# A helical minibinder against a DUF1795 domain

A tyrosine sat among the target's β-strands, offering both a broad aromatic face and a polar hydroxyl. Its neighbours in the site included isoleucines, a phenylalanine and an asparagine. The target was a DUF1795 domain-containing protein from Winogradskyella, and the binder had 89 residues.

Target sequence: MKKLIFLFVLTFSFIAFSQVNKLNFEDVKFDIEVDESIYIHKKENSYFTETQSSAMQFNLLPKSYGELKKRMLESQKESYKEEIEINDVKMLLMRTTQVNDDVEYTIAIYCKEINTNSTLVLNSFYKTEEEKIMKPLIEKAVLSAKLKE

Starting binder: SEFEKELKELDKKLEKVKSLEELFKVMKSFFKVMQKYIDEHVEELSKFLKKIEPVLKKFKKEEGGSLEYAMLLSGYFFMKLIIEVYEPN

Predicted starting complex, target first:
């Protein structure tokens, strides 16, 4: 109960962000293909596993993919930032792992062009030992994501 | 200004953080301030985000493997991405 409340409170949304940048007078909604047999908890654009050990949160950033690529890749090459390609779709990936004696989580942020002036940003985490299961599910979701009419 | 007032209140709360739950509250409040003011005050917001980093580091050794810490760190990196995109070249 305390963990569920904590997780819901931590969910970040860009709805107000869109308002600030003139794209922001209505809630942004996405159509996303998420495996809801695994990510069973949904709130707005956030999806959580039953134990909440993995989450996905989708946001719209009112900056072009080209601008994000320039800012992220040219200034910090040692920060586990790269451009990848999944099914002929280019994305930016920022990936970091908590590494110490007890750290078991991977944090992965994907950025995908959604239209000329905006970028879809997926913020995700999962247990690193579960990567073979969780990473394909997350990548399928980000590939499928599009703005709802 | 209302921005300066809100940021001063966050500074006070951050100085008193003793737990991940308290850090959560500060980071959530900061995100709301960031959403309102990022276009006008990105430099000041960037400075505040940099104050959060050592507080996160303080908890890393004892809490680093916890779900709560992973969520806070994920939120920190997301806010950092936003700041980097909005900062002047």
């Amino acid at each position: 109960m305390k963990k569920l409340i904590f997780l819901f409170v931590l969910t970040f949304s860009f709805i107000a962000f869109s308002q600030v940048n003139k794209l922001n007078f209505e809630d942004v909604k996405f159509d996303i293909e998420v495996d809801e047999s695994i990510y069973i908890h949904k709130k707005e654009n956030s999806y959580f596993t039953e134990t909440q050990s993995s989450a996905m949160q989708f946001n719209l950033l009112p900056k072009s993919y080209g601008e994000l690529k320039k800012r992220m890749l040219e200034s910090q090459k040692e920060s586990y930032k790269e451009e990848i390609e999944i099914n002929d779709v280019k994305m930016l990936l920022m990936r970091t792992t908590q590494v110490n004696d007890d750290v078991e989580y991977t944090i992965a942020i994907y950025c995908k062009e959604i239209n000329t002036n905006s970028t879809l940003v997926l913020n995700s985490f999962y247990k690193t030992e579960e990567e073979k299961i969780m990473k394909p599910l997350i990548e399928k979701a980000v590939l499928s994501a599009k703005l709802k009419e | 200004s209302e921005f300066e007032k809100e940021l001063k209140e966050l500074d006070k709360k951050l100085e008193k953080v003793k737990s991940l739950e308290e850090l959560f509250k500060v980071m959530k409040s900061f995100f709301k301030v960031m959403q309102k003011y990022i276009d006008e005050h990105v430099e000041e917001l960037s400075k505040f985000l940099k104050k959060i980093e050592p507080v996160l580091k303080k908890f890393k050794k004892e809490e680093g493997g916890s779900l709560e810490y992973a969520m806070l760190l994920s939120g920190y990196f997301f806010m950092k991405l936003i700041i980097e995109v909005y900062e002047p070249n």

Every structure and binding effect described here was computed rather than measured. At the start, the binder's helix 3 lay along the target's strands, including that tyrosine, Tyr105, while helix 2 met the target's hydrophobic N-terminal stretch. Each design was built on the running best and compared with it.

## Helix 3

Swapped into the starting binder, the V85E change severely impaired predicted binding. The binder's Val85 had rested against the target's Leu61, Lys63 and Leu68, whereas the glutamate variant could not be placed reliably. Despite the nearby lysine, a carboxylate probably suited this largely nonpolar spot poorly.

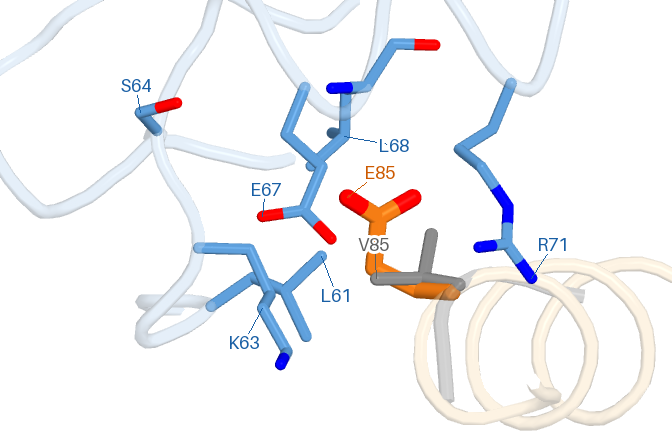
V85E (old side chain gray, new orange) is laid onto the earlier pose beside the target's Leu61, Lys63 and Leu68 (blue). These views use one predicted model apiece and draw its polar contacts as dashes; the text goes by what most predictions agree on, which may be fewer bonds.

Adding E68K was expected to make binding about the same. Neither side chain held a lasting contact with the target, which may explain why reversing the charge mattered so little. Elsewhere, the binder's Leu67 left the target's Tyr105, and its Ser74 lost a hydrogen bond to Asn123.

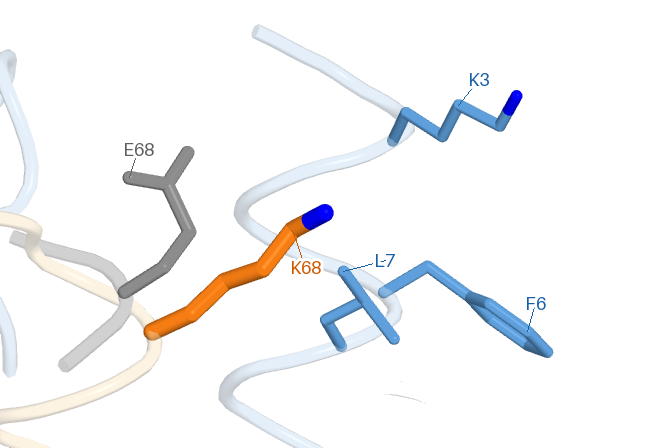
E68K is shown with the target's Lys3, Phe6 and Leu7.

I'd call F77R a heavy loser for predicted binding. The binder's Phe77 had lain against the target's Met94 and Thr96; with arginine, no dependable pose emerged. The likely cost was trading a nonpolar ring for a charge that prefers water.

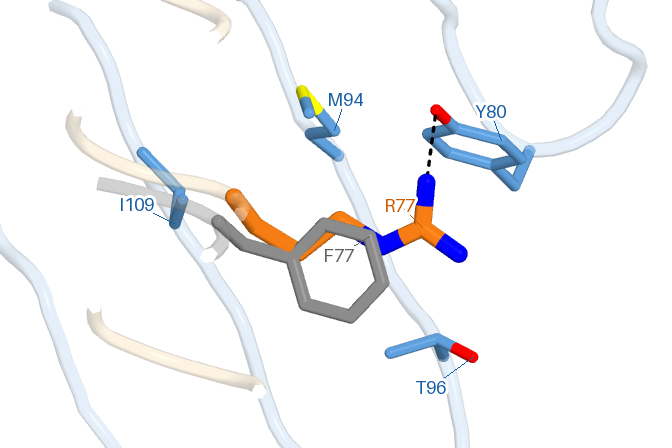
F77R is shown with the target's Tyr80, Met94, Thr96 and Ile109.

## Helix 2 and its neighbours

The variant combining F31I, L72Q and I82A was predicted to engage the target far less strongly than the running best did. The binder's Phe31 had only grazed the target's Ser13, and Leu72 and Ile82 had no consistent partners there. The new pose was uncertain. Losing hydrophobic bulk may have unsettled the binder's own fold, but no single change could be blamed.

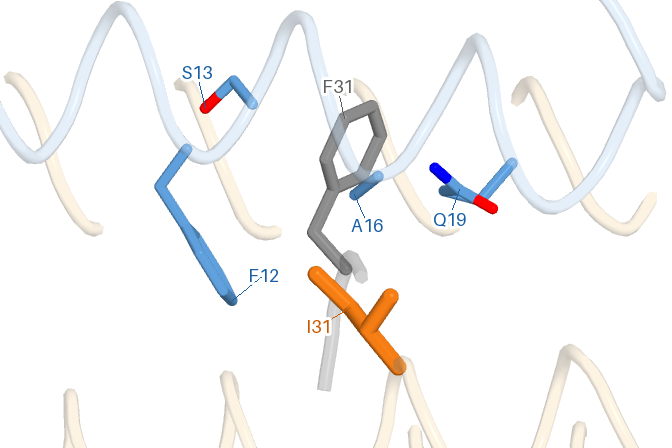
F31I is shown with the target's Phe12, Ser13, Ala16 and Gln19.

In silico, the Q35V variant's affinity declined. The binder's Gln35 had hydrogen-bonded to the backbone of the target's Ser13 and leaned on Phe17. Valine, whose side chain cannot hydrogen-bond, met Val20 instead. The pose moved, and helix 3 lost contacts with the target's Tyr105, Leu7 and Asn123, suggesting that the glutamine had helped position the binder.

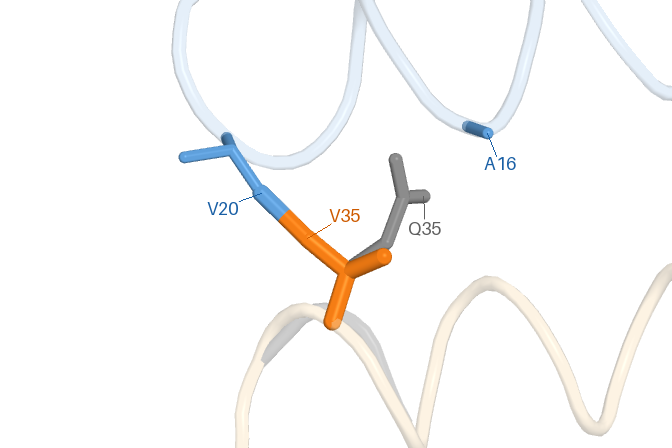
Q35V is shown near the target's Ala16 and Val20, with the old binder laid onto the new pose.

Swapped into the running best, I38L impaired predicted binding. The binder's Ile38 had no regular target partner, yet the leucine variant lacked a trustworthy pose. The contacts did not explain this.

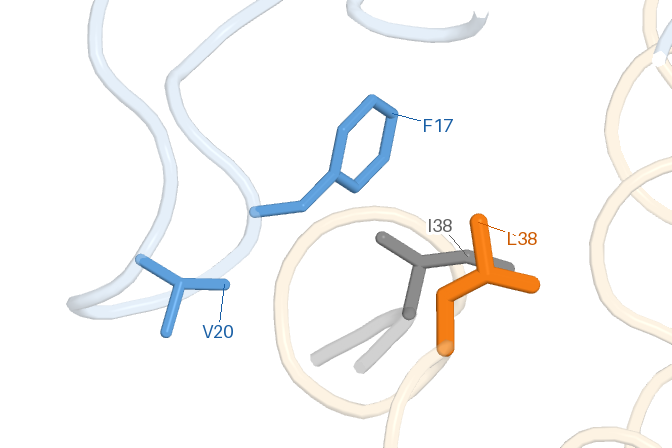
I38L is shown with the target's Phe17 and Val20.

Adding L20K was expected to make binding tighter, and this design became the running best. Neither residue kept in touch with the target, although the binder's Ser66 gained contacts with the target's Val103 and Tyr105. The benefit was presumably indirect, since lysine had no partner to account for it.

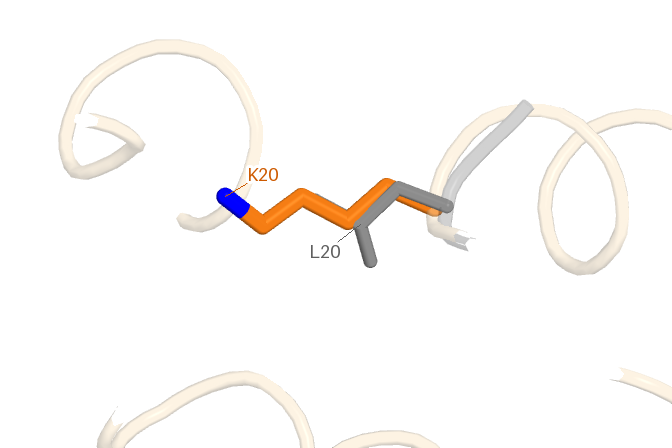
L20K is shown with no target residue close enough to draw.

## Helix 3 and the flanking contacts

I'd call S74A neutral for predicted binding, so serine stayed. The binder's Ser74 had touched the target's Ile107 and hydrogen-bonded to Asn123. Alanine kept Ile107, added Phe8 and bonded to Asn123 through its backbone. Elsewhere, the binder's Gln35 bonded to the target's Ser13 backbone, and its Ile82 reached Phe14. The hydroxyl seemed dispensable provided the residue stayed small.

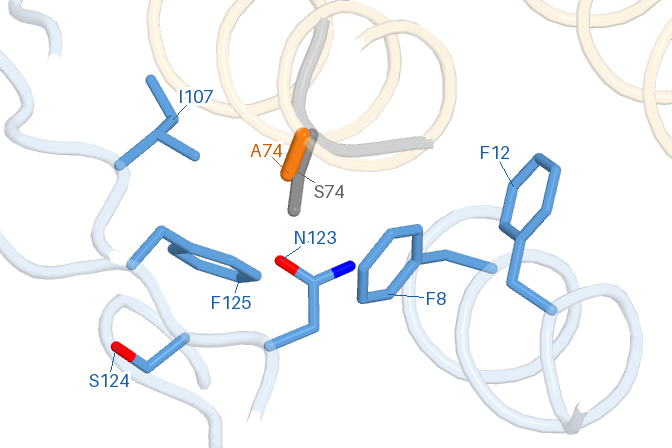
S74A is shown with the target's Phe8, Ile107 and Asn123.

The K60L variant engaged the target less strongly in the model than the running best did. The binder's Lys60 had made a backbone hydrogen bond to the target's Asn100; leucine lay against Gln98 instead. The binder's Tyr69 lost Gln98 and its Ser66 lost Val103, though its Val85 gained a backbone bond to Arg71. A greasy side chain may have disturbed this polar edge.

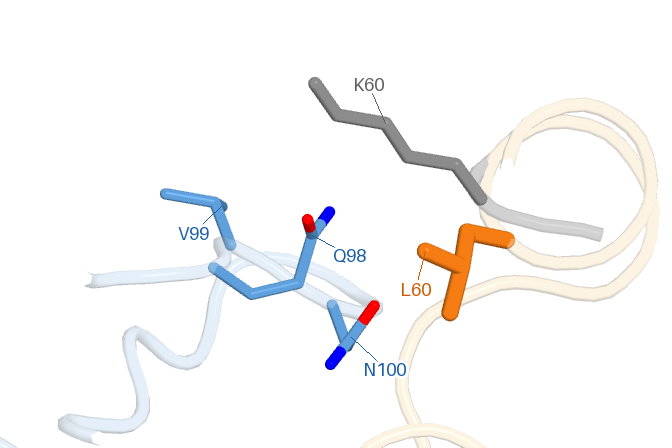
K60L is shown with the target's Gln98, Val99 and Asn100.

In silico, affinity fell steeply with F78Y, I82W and V85W together. The binder's Phe78 had nestled against the target's Phe12, Asn59 and Val121, and its Val85 against Lys63 and Leu68, while Ile82 had no persistent partner. The variant could not be placed with confidence. Crowding was a plausible cause, but the changes were not tested separately.

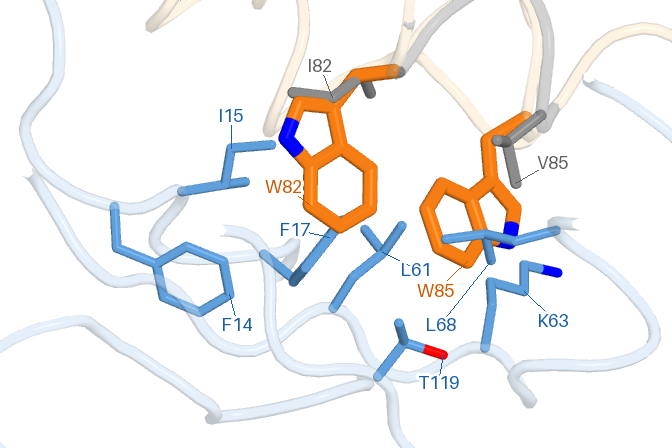
V85W and I82W are laid onto the earlier pose near the target's Phe14, Leu61, Lys63 and Leu68.

Swapped into the running best, K28Q left predicted binding essentially unaltered and was not kept. The binder's Lys28 had just brushed the target's Leu10. Glutamine hydrogen-bonded to Thr11 and the Leu7 backbone, while the binder's Ser66 lost the target's Val103. New hydrogen bonds often gain little because they replace bonds to water.

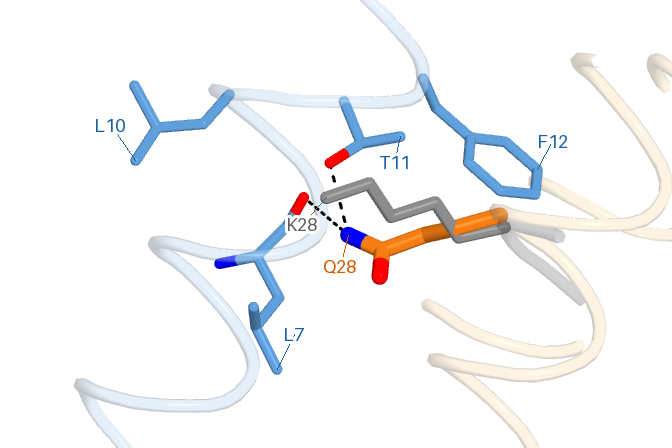
K28Q is shown with the target's Leu7, Leu10 and Thr11.

## The strands around Tyr105

Adding A70V was expected to make little difference to binding, and alanine stayed. The binder's Ala70 had touched the target's Tyr105, and valine also reached Ile107 and Phe125. However, the binder's Ser66 lost Val103 and Tyr105, perhaps cancelling the extra nonpolar contact.

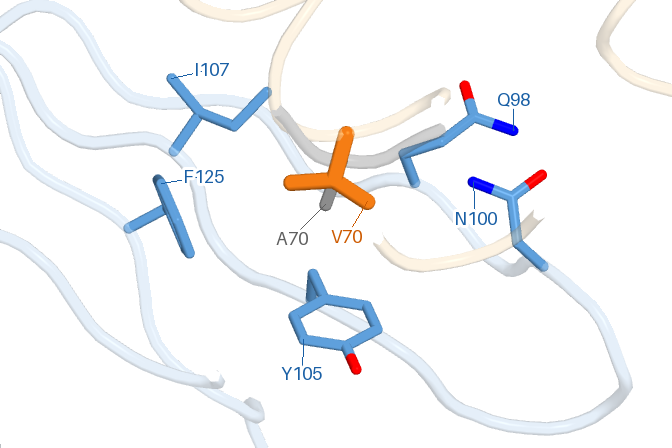
A70V is shown with the target's Tyr105, Ile107 and Phe125.

I'd call S74M a major loser for predicted binding. In place of serine's contacts with the target's Ile107 and Asn123, methionine spread across Phe8, Phe12, Asn123, Ser124 and Phe125. The binder moved, pulling its Ser66 and Leu67 off the target's Tyr105. Since alanine had been tolerated, size was the likely problem.

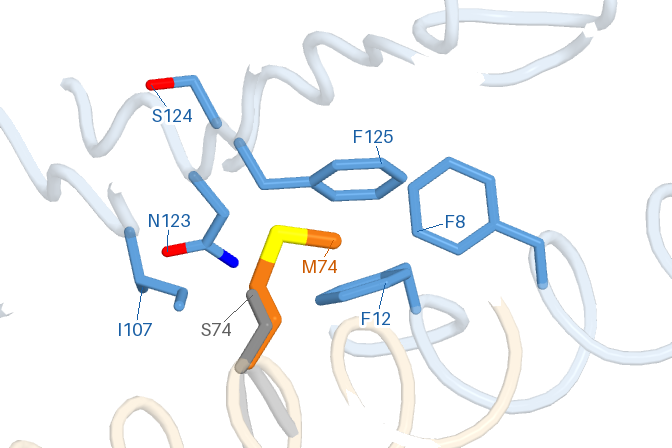
S74M is shown with the target's Phe8, Phe12, Asn123 and Phe125.

The A70K variant was predicted to engage the target much less strongly than the running best did. Lysine retained alanine's contact with the target's Tyr105 and added Phe125, but the pose changed, and again the binder's Ser66 and Leu67 left Tyr105. This spot had accepted valine, so lysine's length or charge probably forced the move.

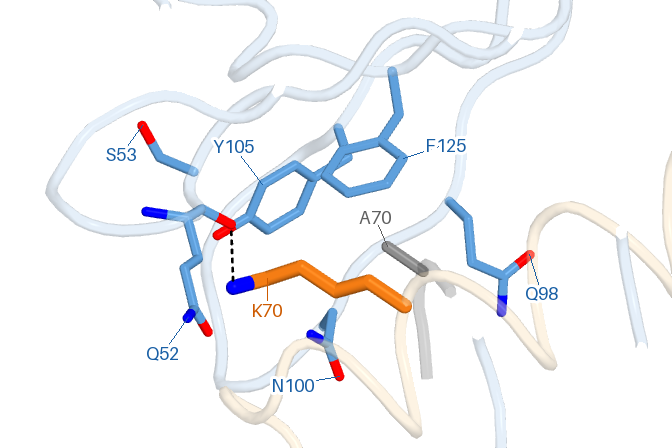
A70K is shown with the target's Gln52, Tyr105 and Phe125.

## The ends of the helices

In silico, the V85I variant's affinity declined. The binder's Val85 had touched the target's Lys63 and Leu68, whereas isoleucine leaned on Arg71 and bonded to it through the backbone. The binder's Tyr69 also lost the target's Gln98, and its Met71 lost Phe8. Taken with the glutamate and tryptophan variants, this suggested little room for anything larger than valine.

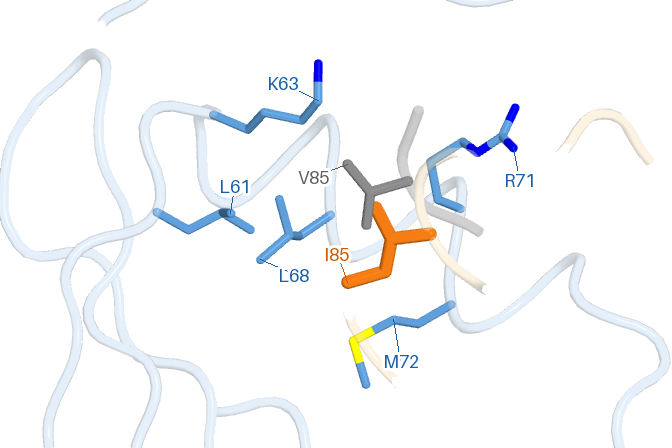
V85I is shown with the target's Lys63, Leu68 and Arg71.

Swapped in together, K36Q, D39V and G65S boosted predicted binding, giving a new running best. The binder's Gln36 skimmed the target's Lys22, where Lys36 had had no stable contact. Val39 settled against the target's Asn21, which Asp39 had only grazed, and Ser65, like the glycine, lightly touched Asp102. Removing a positive charge near Lys22 or fitting closer to Asn21 could have helped, but the credit belonged to the set.

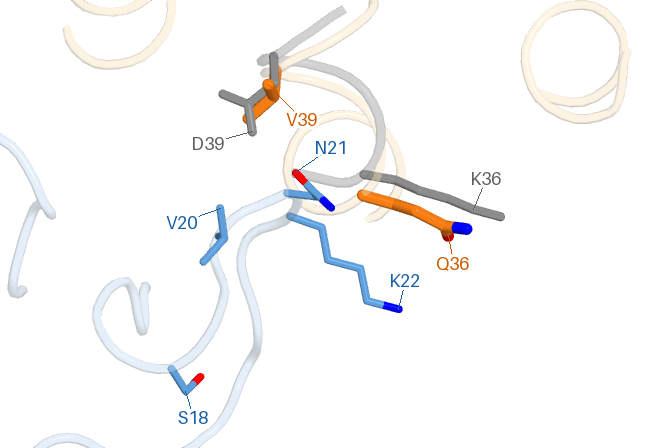
K36Q and D39V are shown with the target's Val20, Asn21 and Lys22.

Adding E84D was expected to leave binding much the same, so glutamate stayed. The binder's Glu84 had formed a salt bridge with the target's Lys81. The shorter aspartate lost it, but its backbone hydrogen-bonded to the target's Arg71, and the binder's Asn89 bonded there too, possibly compensating.

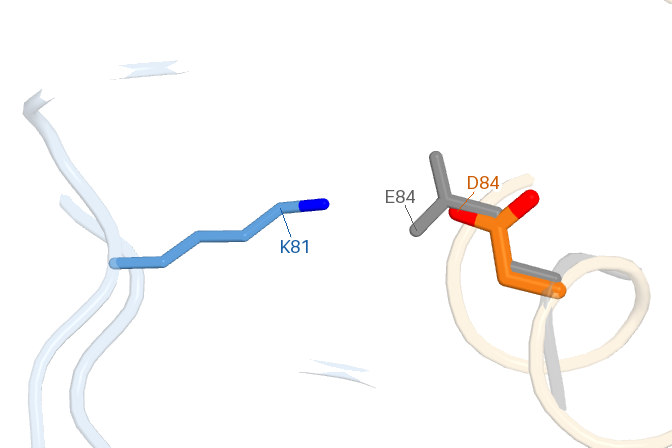
E84D is shown with the target's Lys81.

I'd call L67P a winner for predicted binding, and it was carried forward. The binder's Leu67 had touched the target's Gln52, Tyr105 and Phe125; proline sat against Gln52, Ser53 and Tyr105. The binder's Ala70 picked up Phe125, Lys60 reached Asp102 and Ser65 reached Glu104, while Ser66 lost Tyr105 and a bond to the Val103 backbone. Proline is often comfortable in a helix's first turn, and may have stiffened the start of helix 3.

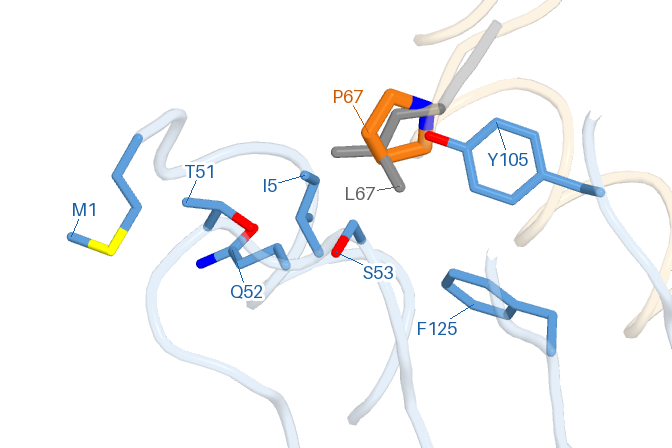
L67P is shown with the target's Gln52, Ser53, Tyr105 and Phe125.

## The whole interface

That design was the overall best, carrying L20K, K36Q, D39V, G65S and L67P. Its predicted binding was far better than the starting binder's, and its interface was modelled with confidence.

Final binder: SEFEKELKELDKKLEKVKSKEELFKVMKSFFKVMQQYIVEHVEELSKFLKKIEPVLKKFKKEEGSSPEYAMLLSGYFFMKLIIEVYEPN

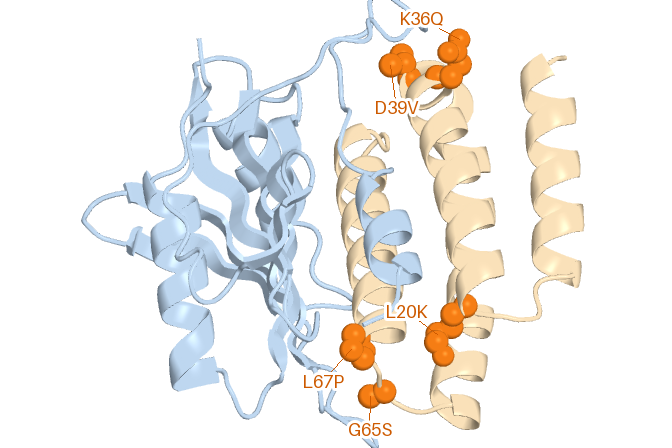
The final complex shows the target in pale blue, the binder in pale orange and the changed side chains as orange spheres.

The predictions favored a close-fitting helix 3 as the heart of the interface. Near the target's Tyr105, they preferred proline to leucine at binder position 67 and accepted alanine or valine at 70. Position 74, against the target's Ile107 and Asn123, suited serine or alanine. Phenylalanine at 77 by the target's Thr96, and valine at 85 by its Lys63 and Leu68, looked worth preserving. The binder's Met71, Leu73, Phe78 and Leu81 added nonpolar contacts, though none was varied alone.

Around the edges, the predictions favored glutamine over valine at binder position 35, isoleucine over leucine at 38, and lysine over leucine at 20 and 60. Gln36, Val39 and Ser65 were favored as a group, and either acidic residue served at 84. The things to avoid were charges at 70, 77 or 85 and extra bulk at 74 or 85. A side chain that touched more of the target did not necessarily improve predicted binding, especially when its neighbours lost their places.